# A helical minibinder against ribosomal protein uS17

## The binding surface

A surface rich in lysine and arginine poses a particular problem for a binder. Its long, mobile side chains are well solvated, so a partner must repay the water it displaces with well-placed charges, hydrogen bonds and nonpolar contact. Bacterial uS17, a protein of the small ribosomal subunit, presents such a surface, with hydrophobic residues scattered among the basic ones on its strands and loops.

Target sequence: MNENKTERNDRRVFRGVVVSDKMAKTRVIRVERTTRHAAYSKTQRSHEKFHAHDEANESKAGDTVEITSTRPLSSLKRWRISRIIEKAKV

Starting binder sequence: SRYQRKDRRLERQVKRLFNRVADAYEAGKVSAAFKRRQTRRIRRALRDVYAFRRQMRRQIRRASGRERRMYRILKEDGDNFEEILRDSLKLLD

Here is the predicted structure of the unmutated complex.
């Protein structure tokens, strides 16, 4: 377990709900503020919308998804859906 | 560098515009007046992004090594800013 270089520090992972799937391969994700240590550190609740790429075009509004950021030196929050955690109930 | 600072300023601007549109859309509060206002603001931001991308393209041609890699990253940021702004325009359309 010695791949503890900066590679893992470059990725941020959030969980959120898809709020728009109106565009091909593009999703708007609502993320409630949960710091990586929400129970550990005091955080203010946050509603933040993320622009995320869904290459497979599989996620739909209402789904709970995981998004991850692209590699460093990009100042843009380049986010992509890494997996669908829970499909919305139909 | 001053280009990295400009990149960060554009990022903040793009984020505000995107969030404003996304929040309004989720809340069902997208009036015609809102659409006109945000479209105008987004188009202004696009002009700034285009200028930034052109500036980075010029720097890429002039630079080499690490400096060129830096400018390529900043140019990629500009590409992403444009994508987000154009997607926001599509939401308003």
């Amino acid at each position: 377990m010695n791949e503890n270089k900066t590679e893992r520090n470059d990725r941020r992972v959030f969980r959120g709900v898809v709020v728009s799937d109106k565009m091909a391969k593009t999703r708007v994700i609502r993320v409630e503020r949960t710091t990586r240590h929400a129970a550990y550190s005091k955080t203010q609740r946050s509603h933040e919308k993320f622009h995320a790429h869904d290459e497979a075009n599989e996620s739909k509004a209402g789904d709970t998804v995981e998004i991850t950021s692209t590699r460093p030196l990009s100042s843009l929050k380049r986010w992509r859906i890494s997996r669908i955690i829970e499909k919305a109930k139909v | 560098s001053r280009y990295q600072r400009k990149d960060r300023r554009l990022e903040r601007q793009v984020k505000r515009l995107f969030n404003r549109v996304a929040d309004a859309y989720e809340a069902g509060k997208v009036s015609a007046a809102f659409k006109r206002r945000q479209t105008r603001r987004i188009r202004r931001a696009l002009r700034d992004v285009y200028a930034f991308r052109r500036q980075m393209r010029r720097q890429i041609r002039r630079a080499s090594g690490r400096e060129r890699r830096m400018y390529r990253i900043l140019k990629e940021d500009g590409d992403n800013f444009e994508e987000i702004l154009r997607d926001s325009l599509k939401l308003l359309d």

All structures and binding outcomes described here come from computation, not measurement. The 93-residue binder meets the target through helices 1 and 3. Every change is made in the binder, and each mutant is compared with the template, the best design up to that point.

## Contacts around the target's Leu76 loop and adjoining strands

The first mutant, p.Asp77Val, replaces a helix 3 aspartate that has no consistent contact with the target. Predicted binding is weaker, and the mutant cannot be placed with confidence. Losing a negative charge near a basic surface may matter, as may the poorer fit of a β-branched residue in a helix.

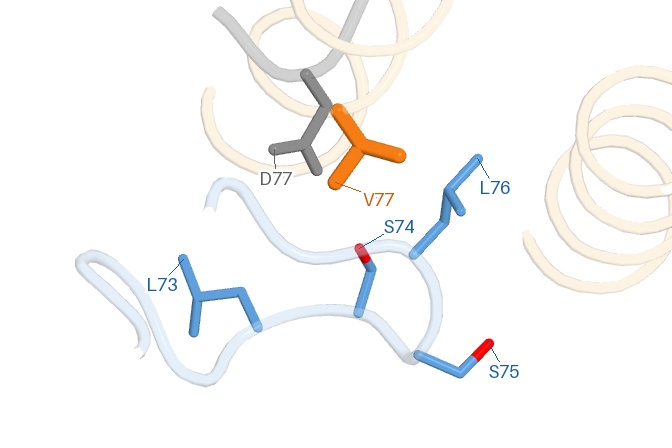
Position of p.Asp77Val near target Leu73 to Leu76, with the old side chain gray, the new one orange and target residues blue. Each close-up shows one of several predicted models, with close polar atoms joined by dashes; the text goes by what most predictions agree on, which may be fewer bonds.

The same change is next combined with p.Asn80Phe, where the helix 3 asparagine rests against target Arg78. The pair is disfavored by the calculation and yields no reliable complex. An aromatic ring can stack on arginine, but here it does not rescue the valine, and its own effect is unresolved.

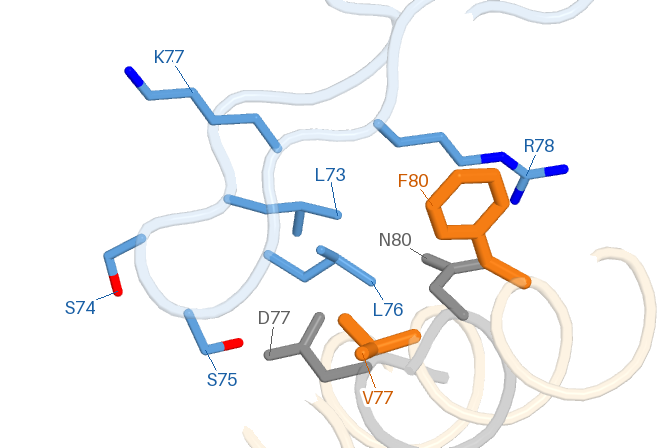
The changes p.Asn80Phe and p.Asp77Val beside target Leu73 to Arg78.

In helix 1, p.Glu11Gln removes the charge from a side chain lying against target Leu76. The change is predicted to be neutral, and the template is retained. Gln11 still touches Leu76 and now meets target Ser75, hydrogen bonding to its backbone. The binder shifts, gaining contacts with target Ser20, Met23 and Arg71, while its Lys15 loses a salt bridge to target Glu48 and its Phe18 leaves target Val28 and Lys49. These gains and losses may roughly cancel.

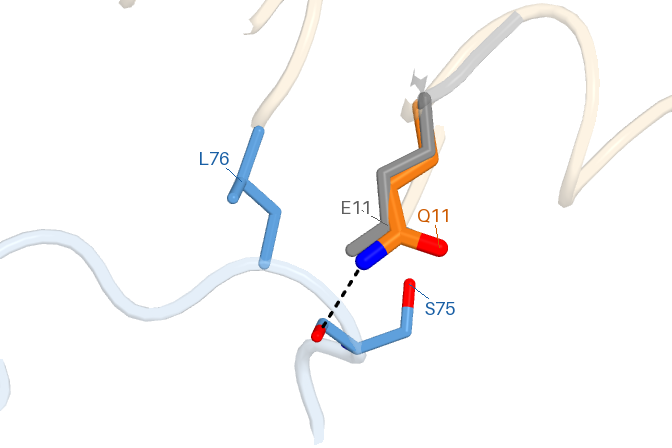
The change p.Glu11Gln at target Ser75 and Leu76, with the old binder superposed on the new pose.

Two helix 1 residues change together in p.Phe18Tyr and p.Glu26Lys. Phe18 sits against target Val28, Lys49, Phe50 and His51, while Glu26 touches target Val19 and forms salt bridges with Arg30 and Lys49. The mutant ranks lower and has no dependable pose. Lysine would face two like charges, and the tyrosine hydroxyl may be hard to accommodate, so either could be responsible.

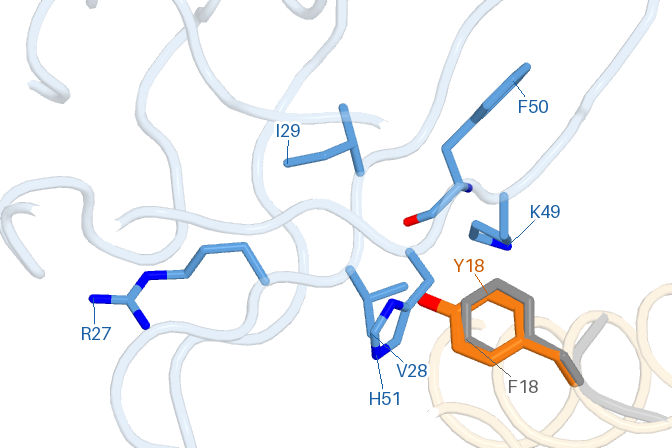
The change p.Phe18Tyr, overlaid on the template pose near target Val28, Lys49, Phe50 and His51.

## Helix 3 and the target's Lys22, Met23 and Arg30 region

Near the end of helix 3, p.Lys90Glu reverses the charge of a residue that leans on target Met23. Predicted binding is much stronger, and this mutant becomes the template. Glu90 keeps the Met23 contact, and the backbones of binder residues 90 and 93 now hydrogen bond to target Lys22. Binder Tyr25 gains target Ser20 and binder Leu91 gains target Val28, although binder Ile84 loses target Leu76. Relief of repulsion from Lys22 plausibly lets the helix end settle against the loop.

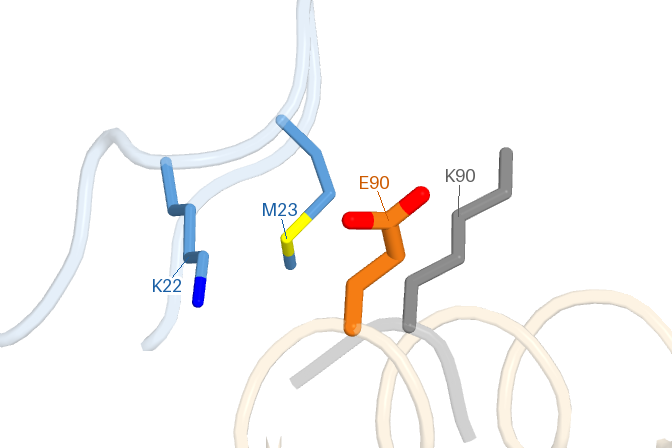
The change p.Lys90Glu beside target Lys22 and Met23.

One turn earlier, p.Asp87Arg replaces an aspartate that touches target Met23 and His51 and hydrogen bonds to the histidine. The calculation strongly disfavors it, and no confident placement emerges. Arginine is probably too long for this position, and it cannot act as a hydrogen bond acceptor in the way the carboxylate can.

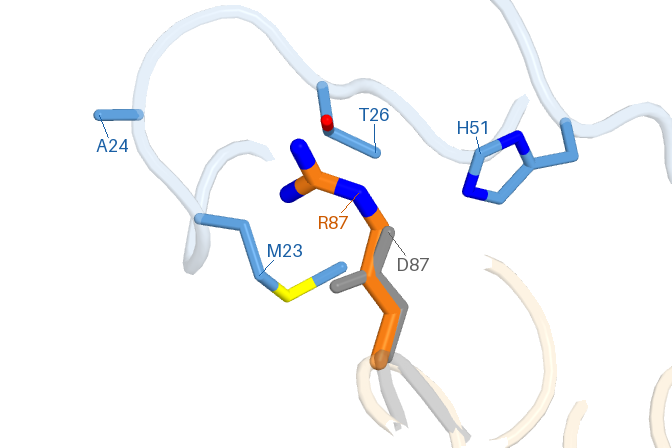
The change p.Asp87Arg, overlaid on the template pose near target Met23, Thr26 and His51.

The change p.Ile73Met concerns a helix 3 residue with no stable target contact. This mutant ranks much lower. Met73 only grazes target Lys77. Binder Tyr25 and Ile84 pick up target Lys22 and Leu76, respectively, but binder Glu26 no longer rests on target Lys49 and binder Asp93 loses its bond to Lys22. These small rearrangements do not readily explain so large an effect.

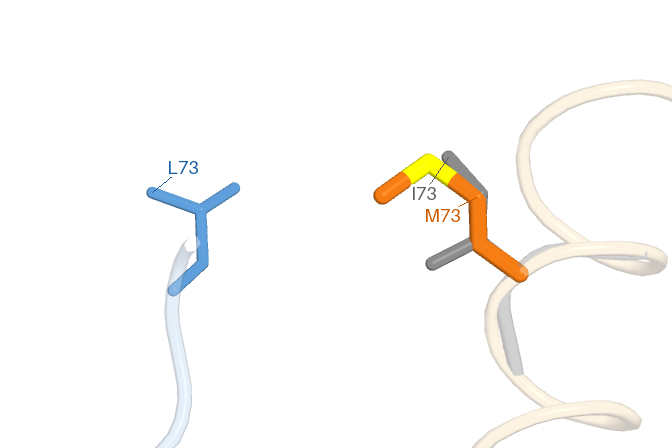
The change p.Ile73Met near target Leu73, with the old binder superposed on the new pose.

With p.Glu26Ala, helix 1 gives up the side chain that lies across target Val19, Arg30 and Lys49 and pairs with both basic residues. The change is predicted to be highly deleterious, leaving the binding mode uncertain. Since alanine suits a helix and introduces no repulsion, the missing salt bridges and packing are the likely cause.

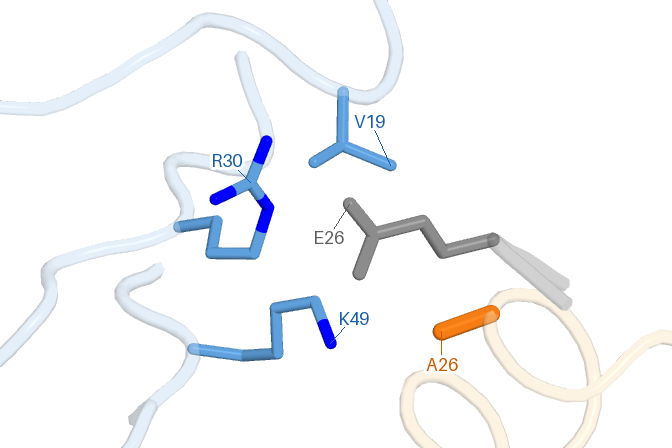
The change p.Glu26Ala, overlaid on the template pose at target Val19, Arg30 and Lys49.

## The target's Lys49 to His51 strand

The next mutant carries p.Gln13Arg and p.Asn19Gln, both in helix 1. Gln13 has no lasting target contact, and Asn19 just brushes target Lys49. The calculation favors the pair, which is carried into the template. Arg13 remains uninvolved, whereas Gln19 lies against Lys49 and hydrogen bonds to its backbone; binder Asp87 also gains a hydrogen bond to target Thr26. The extra methylene of glutamine may supply the necessary reach, although neither change is tested alone.

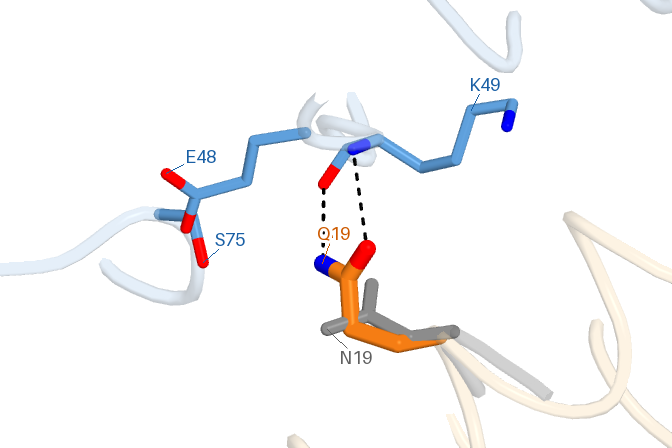
The change p.Asn19Gln near target Glu48, Lys49 and Ser75.

Target His51 is approached from both helices in p.Phe18Trp with p.Glu83Met. Glu83 rests on the histidine, and Phe18 touches it along with target Val28, Lys49 and Phe50. Predicted binding is far weaker, with no trustworthy pose. The indole may be too large for the space, or the loss of an acid may be costly; the two cannot be separated.

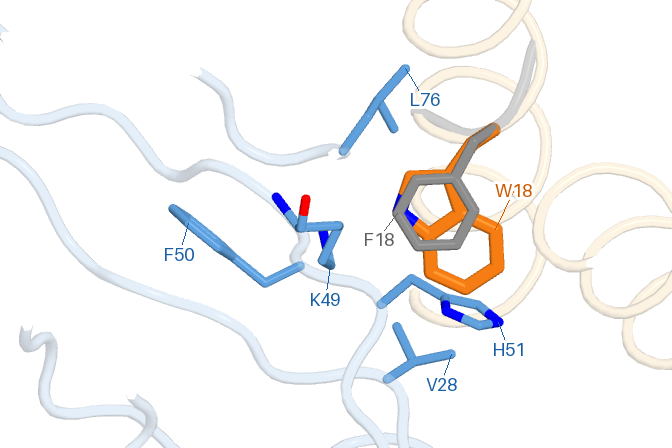
The change p.Phe18Trp, overlaid on the template pose among target Val28, Lys49, Phe50, His51 and Leu76.

In helix 3, p.Ile84Phe enlarges a hydrophobic residue that contacts target His51 and Leu76. It is strongly disfavored by the calculation. Phe84 touches the same partners, but binder Asp87 loses its hydrogen bond to target Thr26. The ring may nudge the helix out of position, though the contacts account only partly for the size of the penalty.

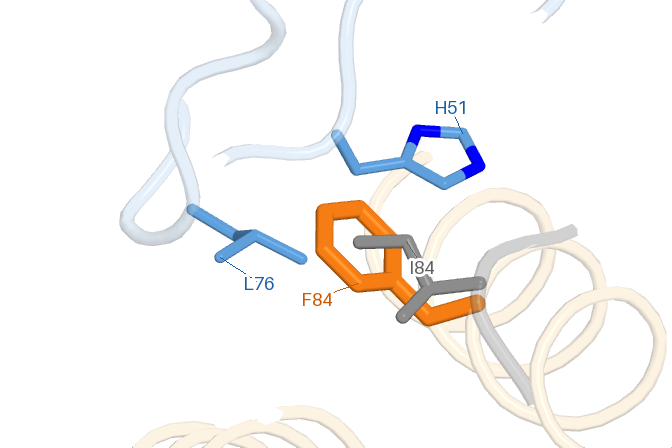
The change p.Ile84Phe between target His51 and Leu76.

A small polar residue, introduced by p.Glu26Ser, replaces the glutamate that covers target Val19 and bridges Arg30 and Lys49. The mutant ranks far below the template and lacks a well-defined pose. As with alanine, the side chain is short and uncharged, suggesting that a hydroxyl is no substitute for a carboxylate with reach.

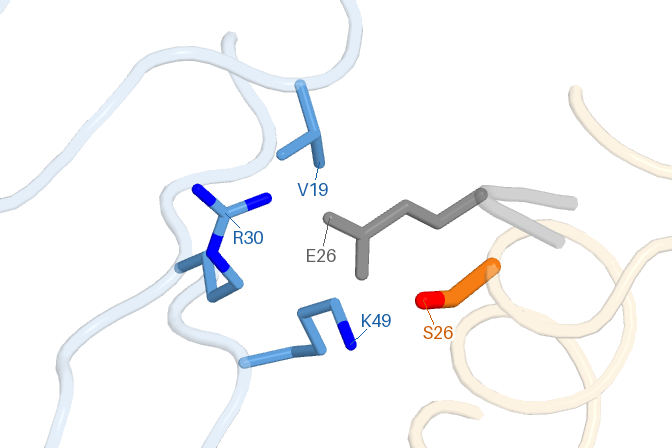
The change p.Glu26Ser, overlaid on the template pose at target Val19, Arg30 and Lys49.

The adjacent changes p.Glu83Arg and p.Ile84Lys alter two helix 3 residues that touch target His51, with Ile84 also meeting target Leu76. Together they are predicted to be severely deleterious, and no convincing complex is obtained. They add positive charge opposite a basic target and put an ammonium group at a hydrophobic contact, either of which could be costly.

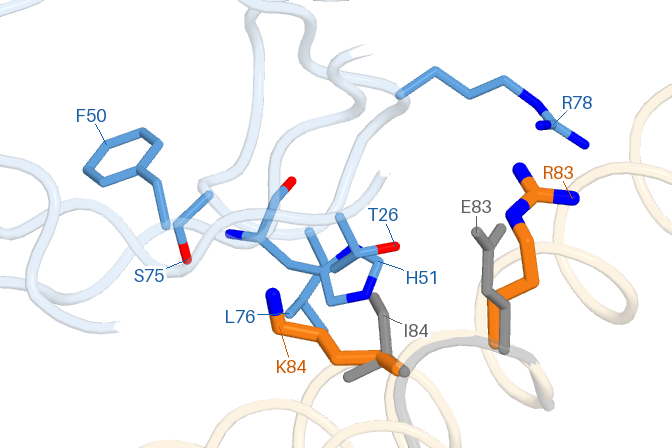
The changes p.Glu83Arg and p.Ile84Lys, overlaid on the template pose near target His51, Leu76 and Arg78.

## The binder's periphery and its contacts around target Val28

Neither residue altered by p.Arg8Ser, in helix 1, and p.Ser64Arg, in a loop, makes a persistent target contact. Predicted binding is stronger, and the double mutant becomes the template. The new side chains also make no steady contact, but binder Lys15 gains a hydrogen bond to target Ser75. Moving a positive charge from helix 1 to the loop might ease repulsion, but the contacts offer no direct explanation.

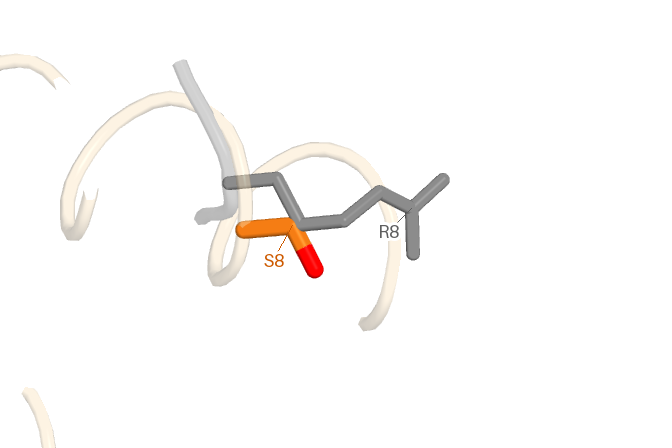
The change p.Arg8Ser, with no target residue close enough to be drawn.

At the end of helix 3, p.Leu91Trp replaces the leucine lying against target Met23 and Val28. The mutant ranks much lower, and its position on the target is uncertain. Tryptophan is also hydrophobic, but its broad, rigid ring probably fits poorly where leucine sits.

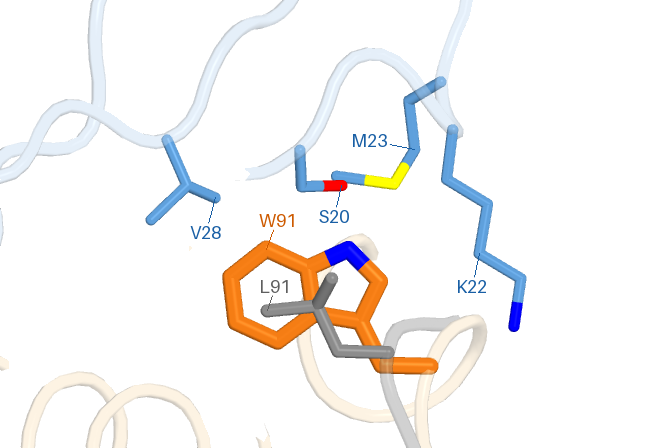
The change p.Leu91Trp, overlaid on the template pose near target Ser20, Lys22, Met23 and Val28.

The single change p.Phe18His tests the helix 1 ring that contacts target Val28, Lys49, Phe50 and His51. Predicted binding is much weaker, and no pose is reliable. Histidine is aromatic but smaller and more polar, so this site appears to need the nonpolar surface and shape of a phenyl ring.

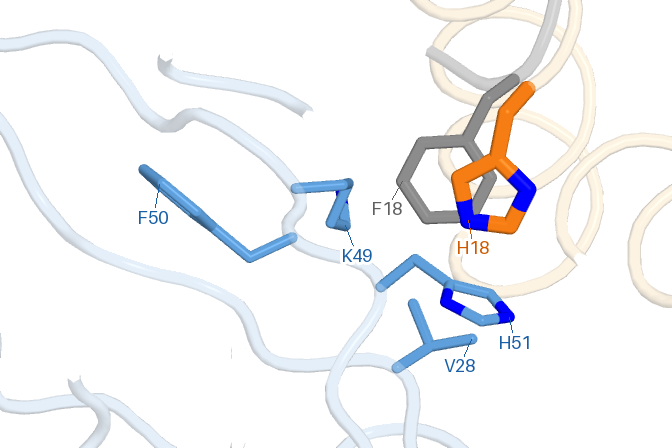
The change p.Phe18His, overlaid on the template pose at target Val28, Lys49, Phe50 and His51.

## The acidic face of helix 3 and its hydrophobic neighbors

The changes p.Asp77Glu and p.Glu90Tyr are made together. In the current template, Asp77 forms salt bridges with target Arg71 and Lys77, while Glu90 touches target Met23 and bonds through its backbone to Lys22. The calculation disfavors this mutant. Glu77 holds no steady contact, whereas Tyr90 keeps the earlier interactions and also lies against Lys22. Binder Glu83 gains a salt bridge to target Arg78, but the hydrogen bonds to target Ser75 and Thr26 disappear. A misplaced carboxylate at 77 or the lost charge at 90 could explain the result.

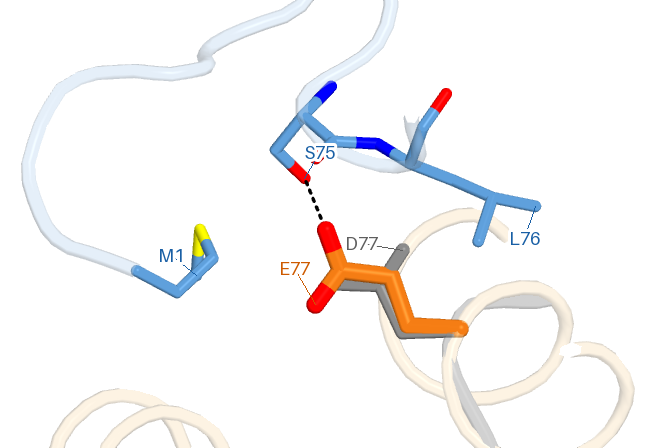
The change p.Asp77Glu near target Met1, Ser75 and Leu76, with the old binder superposed on the new pose.

In p.Glu83Phe with p.Glu90Lys, helix 3 loses the glutamate on target His51 and the one beside target Lys22 and Met23. The combination is predicted to be highly deleterious and gives no secure pose. Restoring Lys90 undoes an earlier large gain and may suffice to explain this, leaving the effect of Phe83 unknown.

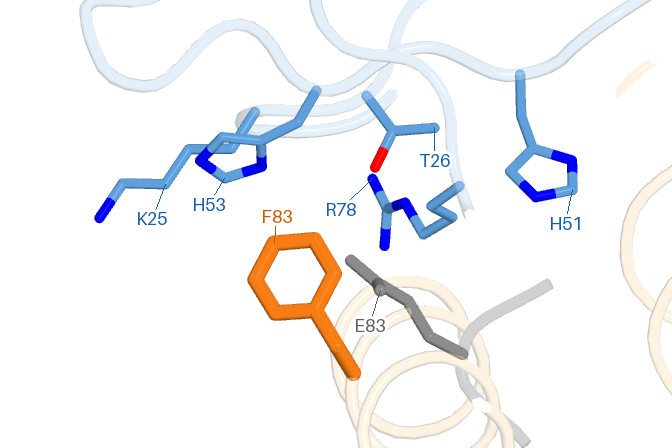
The change p.Glu83Phe near target Lys25, Thr26, His51, His53 and Arg78.

The pair p.Phe18Met and p.Leu91Val alters two residues that share target Val28; Phe18 also covers target Lys49 to His51, and Leu91 meets target Met23. This mutant ranks far lower, with no confidently modelled complex. Both replacements remain nonpolar, but methionine lacks the flat ring and valine is shorter, so either may leave the patch incompletely covered.

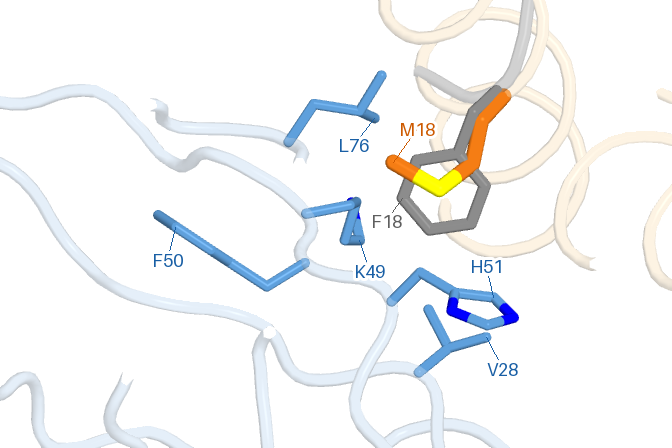
The change p.Phe18Met, overlaid on the template pose among target Val28, Lys49, Phe50, His51 and Leu76.

## What the target asks of a binder

The best design carries p.Arg8Ser, p.Gln13Arg, p.Asn19Gln, p.Ser64Arg and p.Lys90Glu. It ranks far above the starting binder, and its interface is predicted with confidence.

Final binder sequence: SRYQRKDSRLERRVKRLFQRVADAYEAGKVSAAFKRRQTRRIRRALRDVYAFRRQMRRQIRRARGRERRMYRILKEDGDNFEEILRDSLELLD

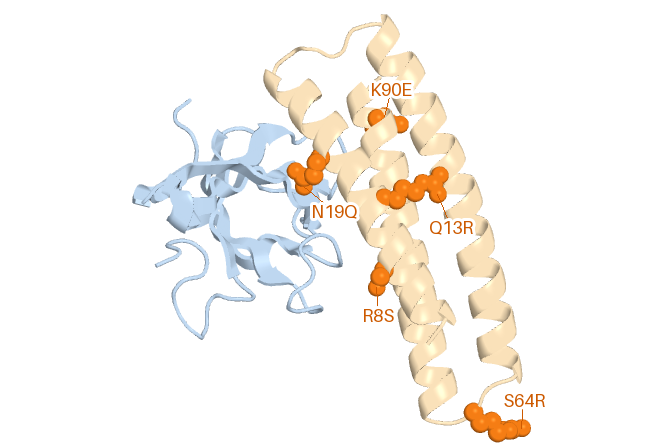
The final complex, with the target pale blue, the binder pale orange and side chains that differ from the start as orange spheres.

The predictions favor closely fitted hydrophobic contacts bordered by acids. On the binder, Phe18 covers target Val28 and Lys49 to His51, Ile84 meets target His51 and Leu76, and Leu91 meets target Met23 and Val28. Every mutant altering these positions ranks lower, so their shape appears to matter as well as their hydrophobicity.

Among the binder's acids, Glu26 pairs with target Arg30 and Lys49, Asp87 hydrogen bonds to target Thr26 and His51, and Glu90 is preferred to lysine beside target Lys22. Binder Asp77, facing target Arg71 and Lys77, and Glu83, on target His51, also seem worth keeping, although Glu83 is only changed in combination. Binder Gln19 reaches the backbone of target Lys49, while position 11 tolerates either acid or amide.

The calculations argue against positive charge on the contacting face of helix 3, short neutral residues at position 26, and larger rings at positions 84 and 91. They also counsel care outside the direct contacts, where replacing binder Ile73 with methionine carries a large predicted cost.